# Fitting a helical minibinder to a PTS EIIB domain

The surface we'll be looking at has two neighbouring parts: a largely hydrophobic helix face, and a loop region carrying charged and polar side chains. It belongs to a PTS EIIB type-4 domain-containing protein from Bacillota, and a 63-residue minibinder was modelled across it. Every structure and binding outcome here was computed by a predictive model; nothing was measured at the bench.

Here is the target: MSIVLARIDDRLIHGQVMTSWLNYTGANRIIIIDDETANDTFLKMIVTSVAPANIKTEVFGTNDGVDAIKQLTEADKVIILAKSPEVYVALTNQGISLEKINIGGMGAKEGRTKFYKNISASSAEKESLKKLVDAGAAVTIQIIAEDKAIDVAKLLT

And here is the starting binder: GLSPAERRAKIARLEREQSRLLREYQRVLDDEDAGKLTPEEARAKRADIYARLRRVVEEIKAQ

Predicted structure:
Amino acid sequence: MSIVLARIDDRLIHGQVMTSWLNYTGANRIIIIDDETANDTFLKMIVTSVAPANIKTEVFGTNDGVDAIKQLTEADKVIILAKSPEVYVALTNQGISLEKINIGGMGAKEGRTKFYKNISASSAEKESLKKLVDAGAAVTIQIIAEDKAIDVAKLLT
Amino acid sequence: GLSPAERRAKIARLEREQSRLLREYQRVLDDEDAGKLTPEEARAKRADIYARLRRVVEEIKAQ
């Protein structure tokens, strides 16, 4: 399986949390899918600079990200990062198979309400999560690799 | 005008500043994770670092 983690995190790559996940998964590549970051040269530079130097890290908008994922080989072990579940709905609509989706960071912001502990979601985000569950993805909340995974399907009712 | 050696020294100083700012950005992320900064404080610090990085990168390109 080329995709070893598909994670939602508002802050994309940050510190020890990402290093721990890289060690846990054995990933050799990070693909960030975020239209805002892909279209801002300075944001892309910052995100790339904070990524581990020994891990190939790339930033794409959604369409280019779909193409990059479809070109992965069996040698690739990829972590996909996105800021919201809508990105993963778009990937599945374009033929990317996602068996598991991790929620690591969806913090409070305008339009979101508390969903589970420190995870907040808007109504639209909850609908996107429901679509992913209905499509067969195991959606879980797990901030660090040591945490017990919390099943999101039971929280969406 | 700057001599070739002086221009090279200026670029080196700017590159060191860029590296320092990127490390500070990472530290802000770590401090937010550790609870040493609120999300609002961390956002403000990242915005400031972003603006300073933009200026440094533009000045390097101008050399």

On the binder's first helix, Leu22, Tyr25 and Gln26 lay along target Ile46, Ser49 and Val50, while Leu29, Glu32 and Asp33 met the target loop at Arg11 and His14. On its second helix, Tyr50, Leu53, Arg54 and Val57 covered the patch around target Phe42 and Ile46. Every substitution was in the binder, and each mutant was built from the running best and compared with it.

## Arg54 to Trp

Changing Arg54 to Trp gave a poorer predicted binder. The arginine had rested against target Phe42, but with tryptophan the binder could not be placed reliably. Perhaps the rigid ring fitted less easily than a flexible chain.

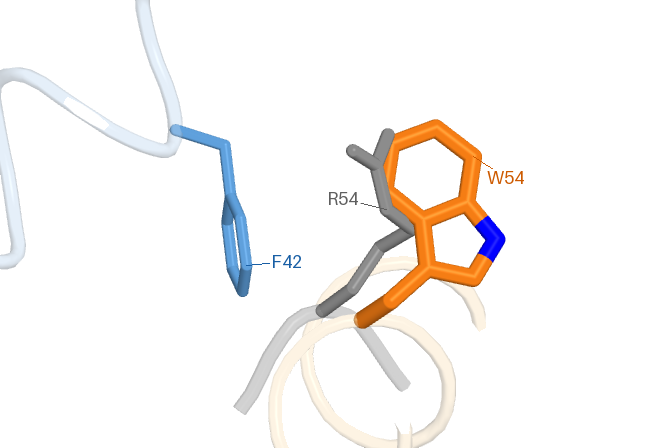
Arg54 to Trp beside target Phe42, with the old side chain gray, the new one orange and target residues blue. These views use one predicted model apiece and draw its polar contacts as dashes; a bond that most other predictions lack is treated as absent in the text.

## Gln26 to Phe

The Gln26 to Phe mutant ranked far lower. Glutamine had leaned on target Val50, and you might expect a hydrophobic replacement to suit that neighbour. Yet the modelled complex became uncertain, so crowding by the ring is only a guess.

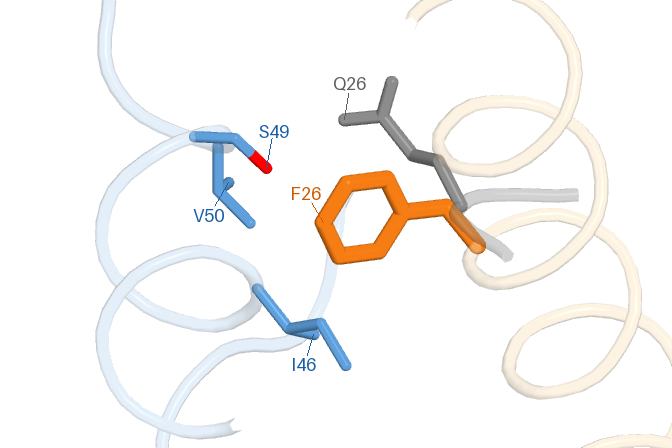
Gln26 to Phe, with target Ile46, Ser49 and Val50.

## Tyr50 to Ile

Tyr50 to Ile was predicted to be harmless, though it brought no gain and wasn't kept. Isoleucine still met target Phe42 and Ile46, but gave up target Leu43 and a hydrogen bond to target Asp40. That suggests the tyrosine hydroxyl was dispensable.

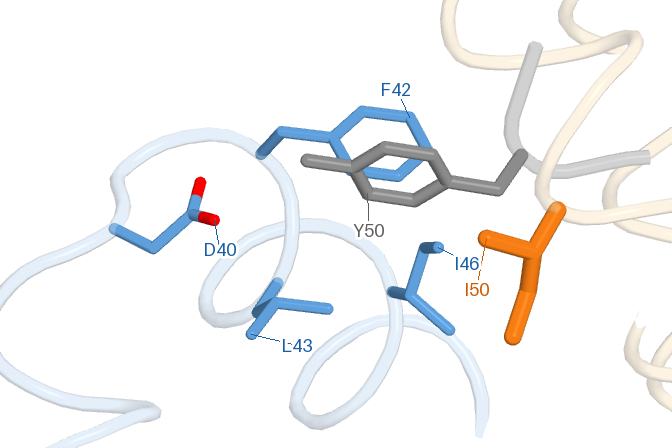
Tyr50 to Ile among target Asp40, Phe42, Leu43 and Ile46.

## Asp30 to Asn

Asp30 to Asn left the ranking about where it was. Either side chain only grazed target Gly15 and Gln16 from the first helix, so the charge probably had little to do there. The starting design remained the running best.

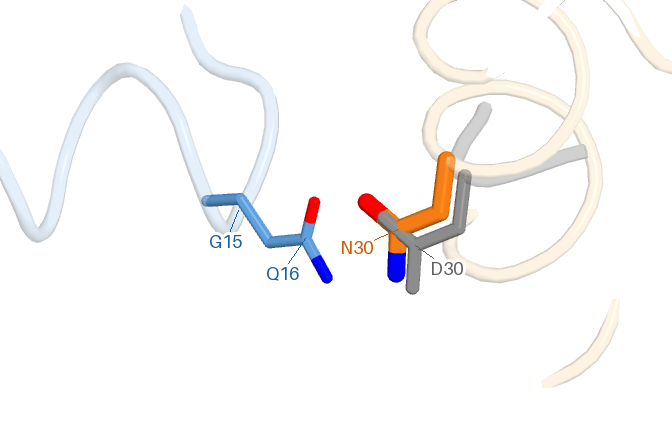
Asp30 to Asn near target Gly15 and Gln16.

## Gln26 to Ile and Asp33 to Gln

Together, Gln26 to Ile and Asp33 to Gln were computed to be unfavorable. Gln26 had touched target Val50, while Asp33 had made a salt bridge to target Arg11 and a hydrogen bond to target His14. Neutral glutamine cannot form that salt bridge, but with two substitutions and no trustworthy placement of the mutant, we can't assign blame.

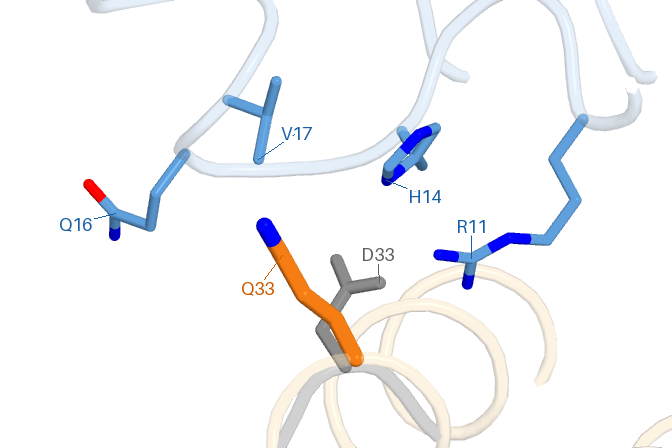
Asp33 to Gln, laid onto the earlier design's pose, with target Arg11, His14, Gln16 and Val17.

## Val57 to Tyr

Val57 to Tyr ranked higher and became the running best. Tyrosine kept valine's contacts with target Phe42 and Met45 and reached target Thr41 too, both packing against it and hydrogen bonding to it. That longer reach plausibly explains the gain. Nearby, binder Leu53 picked up target Phe42, while binder Tyr50 lost that contact and its hydrogen bond to target Asp40.

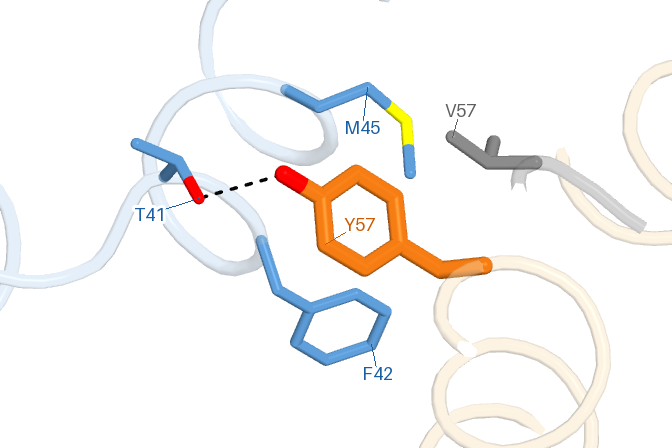
Val57 to Tyr against target Thr41, Phe42 and Met45.

## Gln26 to Met and Tyr50 to Phe

Combining Gln26 to Met with Tyr50 to Phe produced a better predicted binder, and both were carried forward. Methionine stayed against target Val50. Tyr50 had by then been resting only on target Ile46, whereas phenylalanine added target Phe42 and Leu43. Each substitution put a less polar side chain on a hydrophobic surface, so either could have helped.

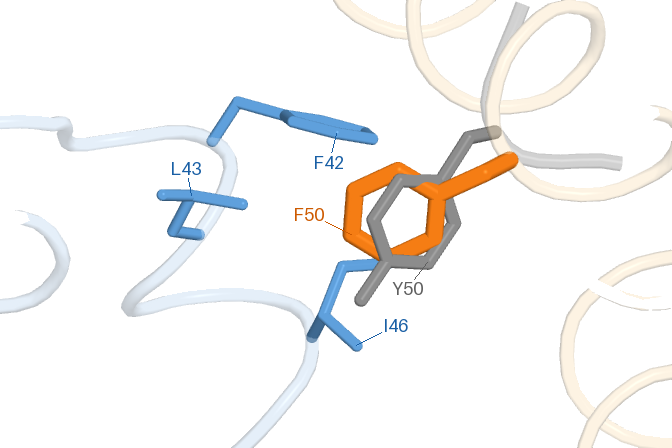
Tyr50 to Phe, with target Phe42, Leu43 and Ile46.

## Met26 to Val and Tyr57 to Leu

The pairing of Met26 to Val and Tyr57 to Leu was predicted to be harmful. Valine still touched target Val50, and leucine kept target Phe42 and Met45 but lost target Thr41. Among other shifts, binder Leu29 gained contact with target Arg11, and binder Leu53 left target Ile46. The lost hydrogen bond to Thr41 is a suspect, though this mutant didn't isolate it.

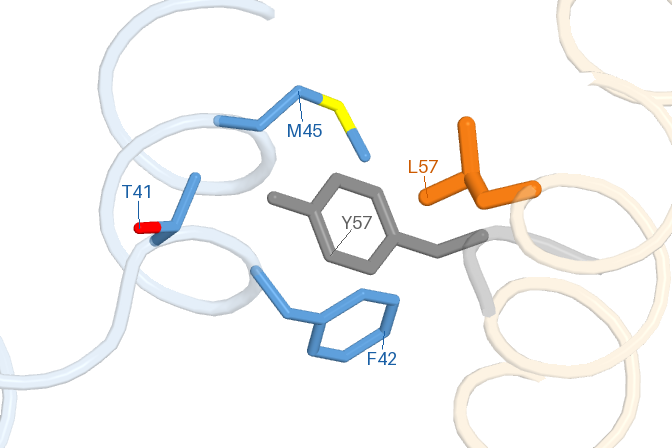
Tyr57 to Leu beside target Thr41, Phe42 and Met45.

## Phe50 to Asp

With Phe50 to Asp, the design ranked lower. The ring had covered target Phe42, Leu43 and Ile46; aspartate merely brushed Phe42. A short, charged side chain prefers water, and probably left this oily patch poorly covered.

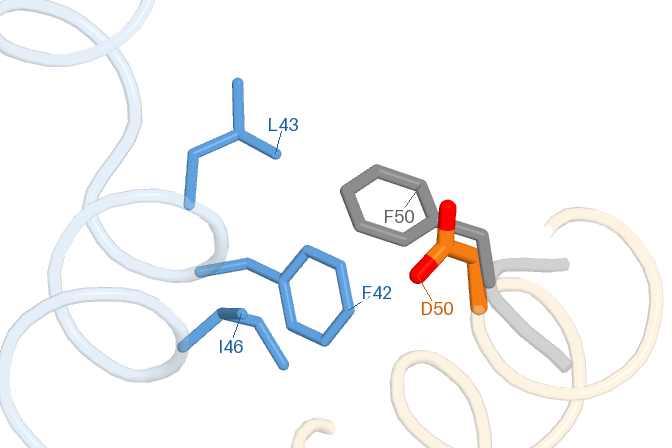
Phe50 to Asp facing target Phe42, Leu43 and Ile46.

## Arg54 to Ala

Arg54 to Ala was computed to be unfavorable. In the running best, the arginine formed a salt bridge with target Asp40 as well as lying against target Phe42. Alanine retained only the Phe42 contact, which points to the charge pair as useful.

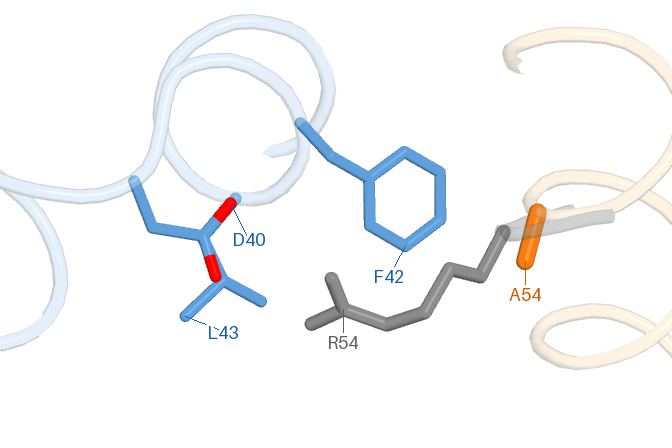
Arg54 to Ala, with target Asp40, Phe42 and Leu43.

## Phe50 to Leu

Phe50 to Leu was predicted to be helpful, giving a new running best. Leucine held on to target Phe42 and Ile46 but let go of target Leu43, so the contacts alone don't explain the gain. Leucine's general preference for helices may have contributed.

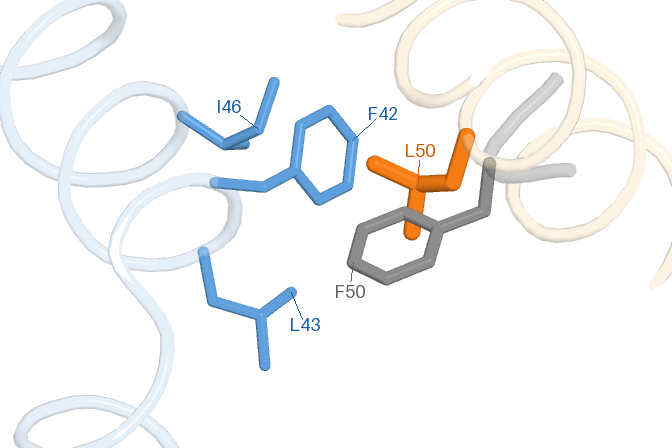
Phe50 to Leu among target Phe42, Leu43 and Ile46.

## Arg54 to Val

Arg54 to Val made a much poorer predicted binder. Contact with target Phe42 survived, but the salt bridge to target Asp40 went, as did the hydrogen bond from binder Tyr57 to target Thr41. New contacts, from binder Leu22 to target Ile46 and binder Asp30 to target Gln16, apparently didn't compensate. Valine branches close to the backbone and may also have strained the helix.

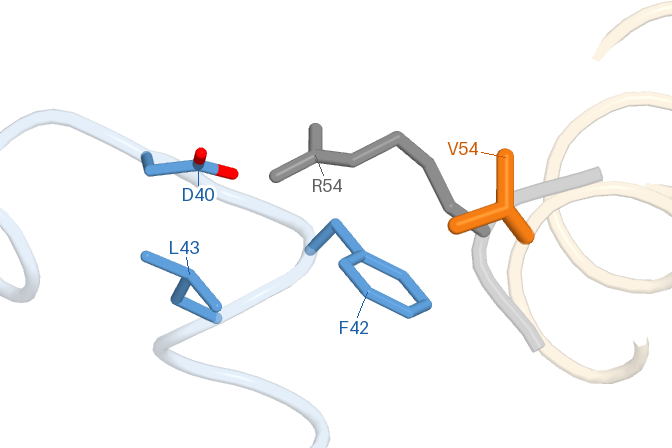
Arg54 to Val near target Asp40, Phe42 and Leu43.

## Tyr57 to Ile

Switching Tyr57 to Ile sent the ranking far lower. Isoleucine sat against target Phe42 and Met45 but missed target Thr41, just as valine and leucine had. This single substitution supports a role for tyrosine's reach, without separating the ring's contribution from the hydroxyl's.

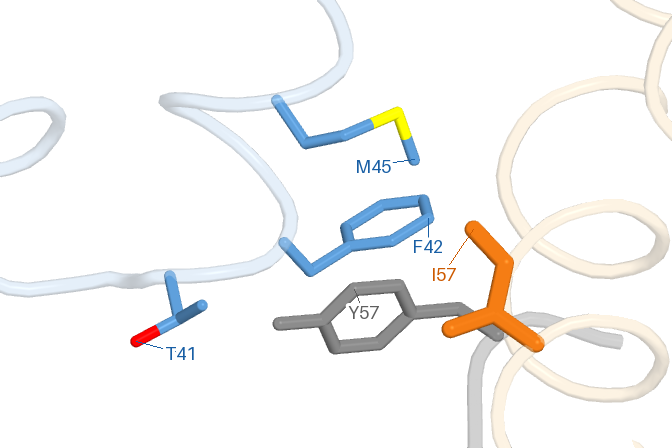
Tyr57 to Ile, with target Thr41, Phe42 and Met45.

## Glu32 to Thr

Glu32 to Thr was computed to be roughly neutral, and glutamate stayed. Its salt bridge with target Arg11 gave way to a glancing contact, while binder Asp33 gained a hydrogen bond to the backbone of target Gln16. Perhaps that offset the loss, or perhaps this salt bridge contributed little.

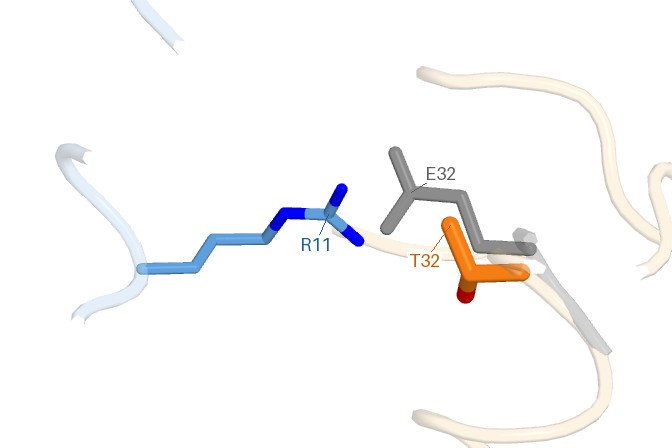
Glu32 to Thr beside target Arg11.

## Met26 to Val

On its own, Met26 to Val ranked about level with the running best, which kept its methionine. Both side chains met target Val50. That makes Tyr57 to Leu the likelier cause of the earlier pair's decline, although binder position 50 had changed in between.

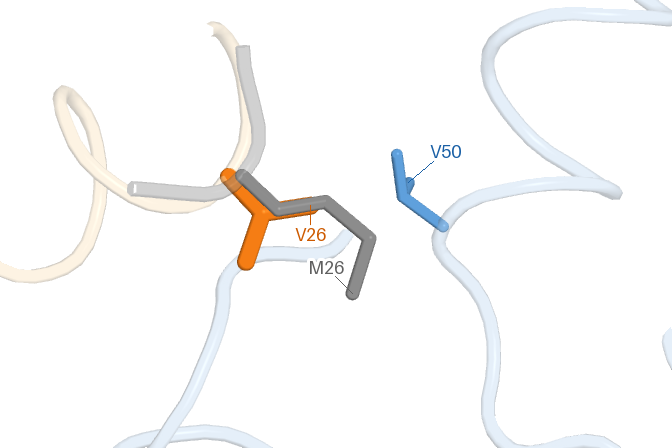
Met26 to Val against target Val50.

## Arg54 to Tyr and Tyr57 to Leu

Arg54 to Tyr together with Tyr57 to Leu was predicted to be very harmful. Both new side chains touched target Phe42, and leucine also met target Met45, but the polar links to target Asp40 and Thr41 disappeared. We can't divide the cost between them, but hydrophobic contact alone seemed insufficient here.

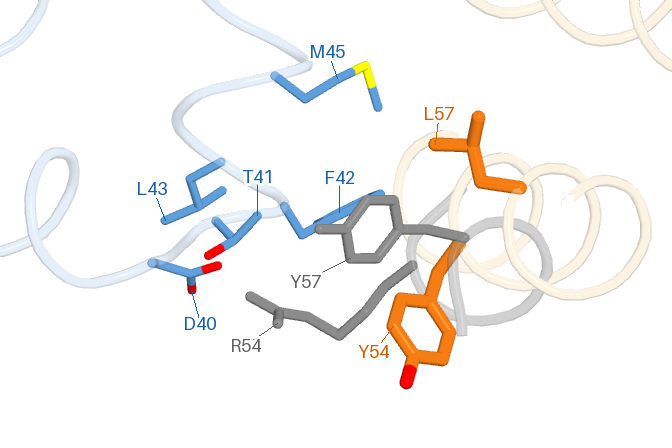
Arg54 to Tyr and Tyr57 to Leu, with target Asp40, Thr41, Phe42, Leu43 and Met45.

## What this target wants from a binder

The best design overall carried Gln26 to Met, Tyr50 to Leu (by way of Phe) and Val57 to Tyr. It ranked far higher than the start, and its interface was predicted with confidence.

Here is its sequence: GLSPAERRAKIARLEREQSRLLREYMRVLDDEDAGKLTPEEARAKRADILARLRRVYEEIKAQ

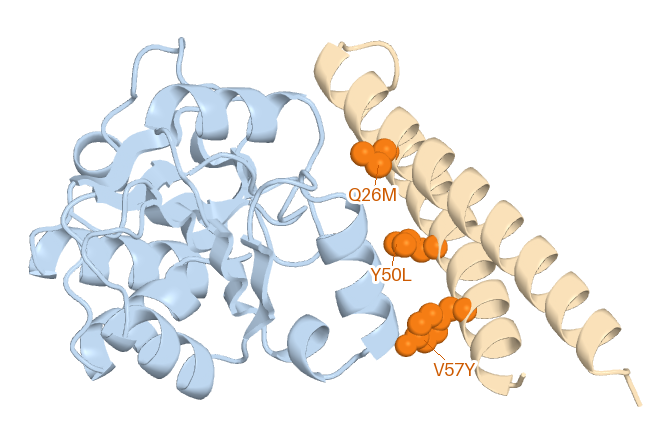
The final complex, with the target pale blue, the binder pale orange and side chains that differ from the start as orange spheres.

So what should you take away? On the binder's second helix, the predictions favored hydrophobic cover for target Phe42 and Ile46, with leucine preferred at position 50. Beside it, they favored long side chains that both packed and made a polar link: Arg54 to target Asp40, and Tyr57 to target Thr41.

On the first helix, methionine or valine at position 26 suited target Val50, and Glu32 appeared replaceable. Binder Asp33 engaged target Arg11 and His14 and seems worth keeping, though it was never changed alone. Binder Leu22, Tyr25, Leu29 and Leu53 supplied further packing but went untested.

The predictions argued against a bulky phenylalanine at binder position 26, an aspartate at 50, uncharged replacements for Arg54, and shorter aliphatic side chains in place of Tyr57.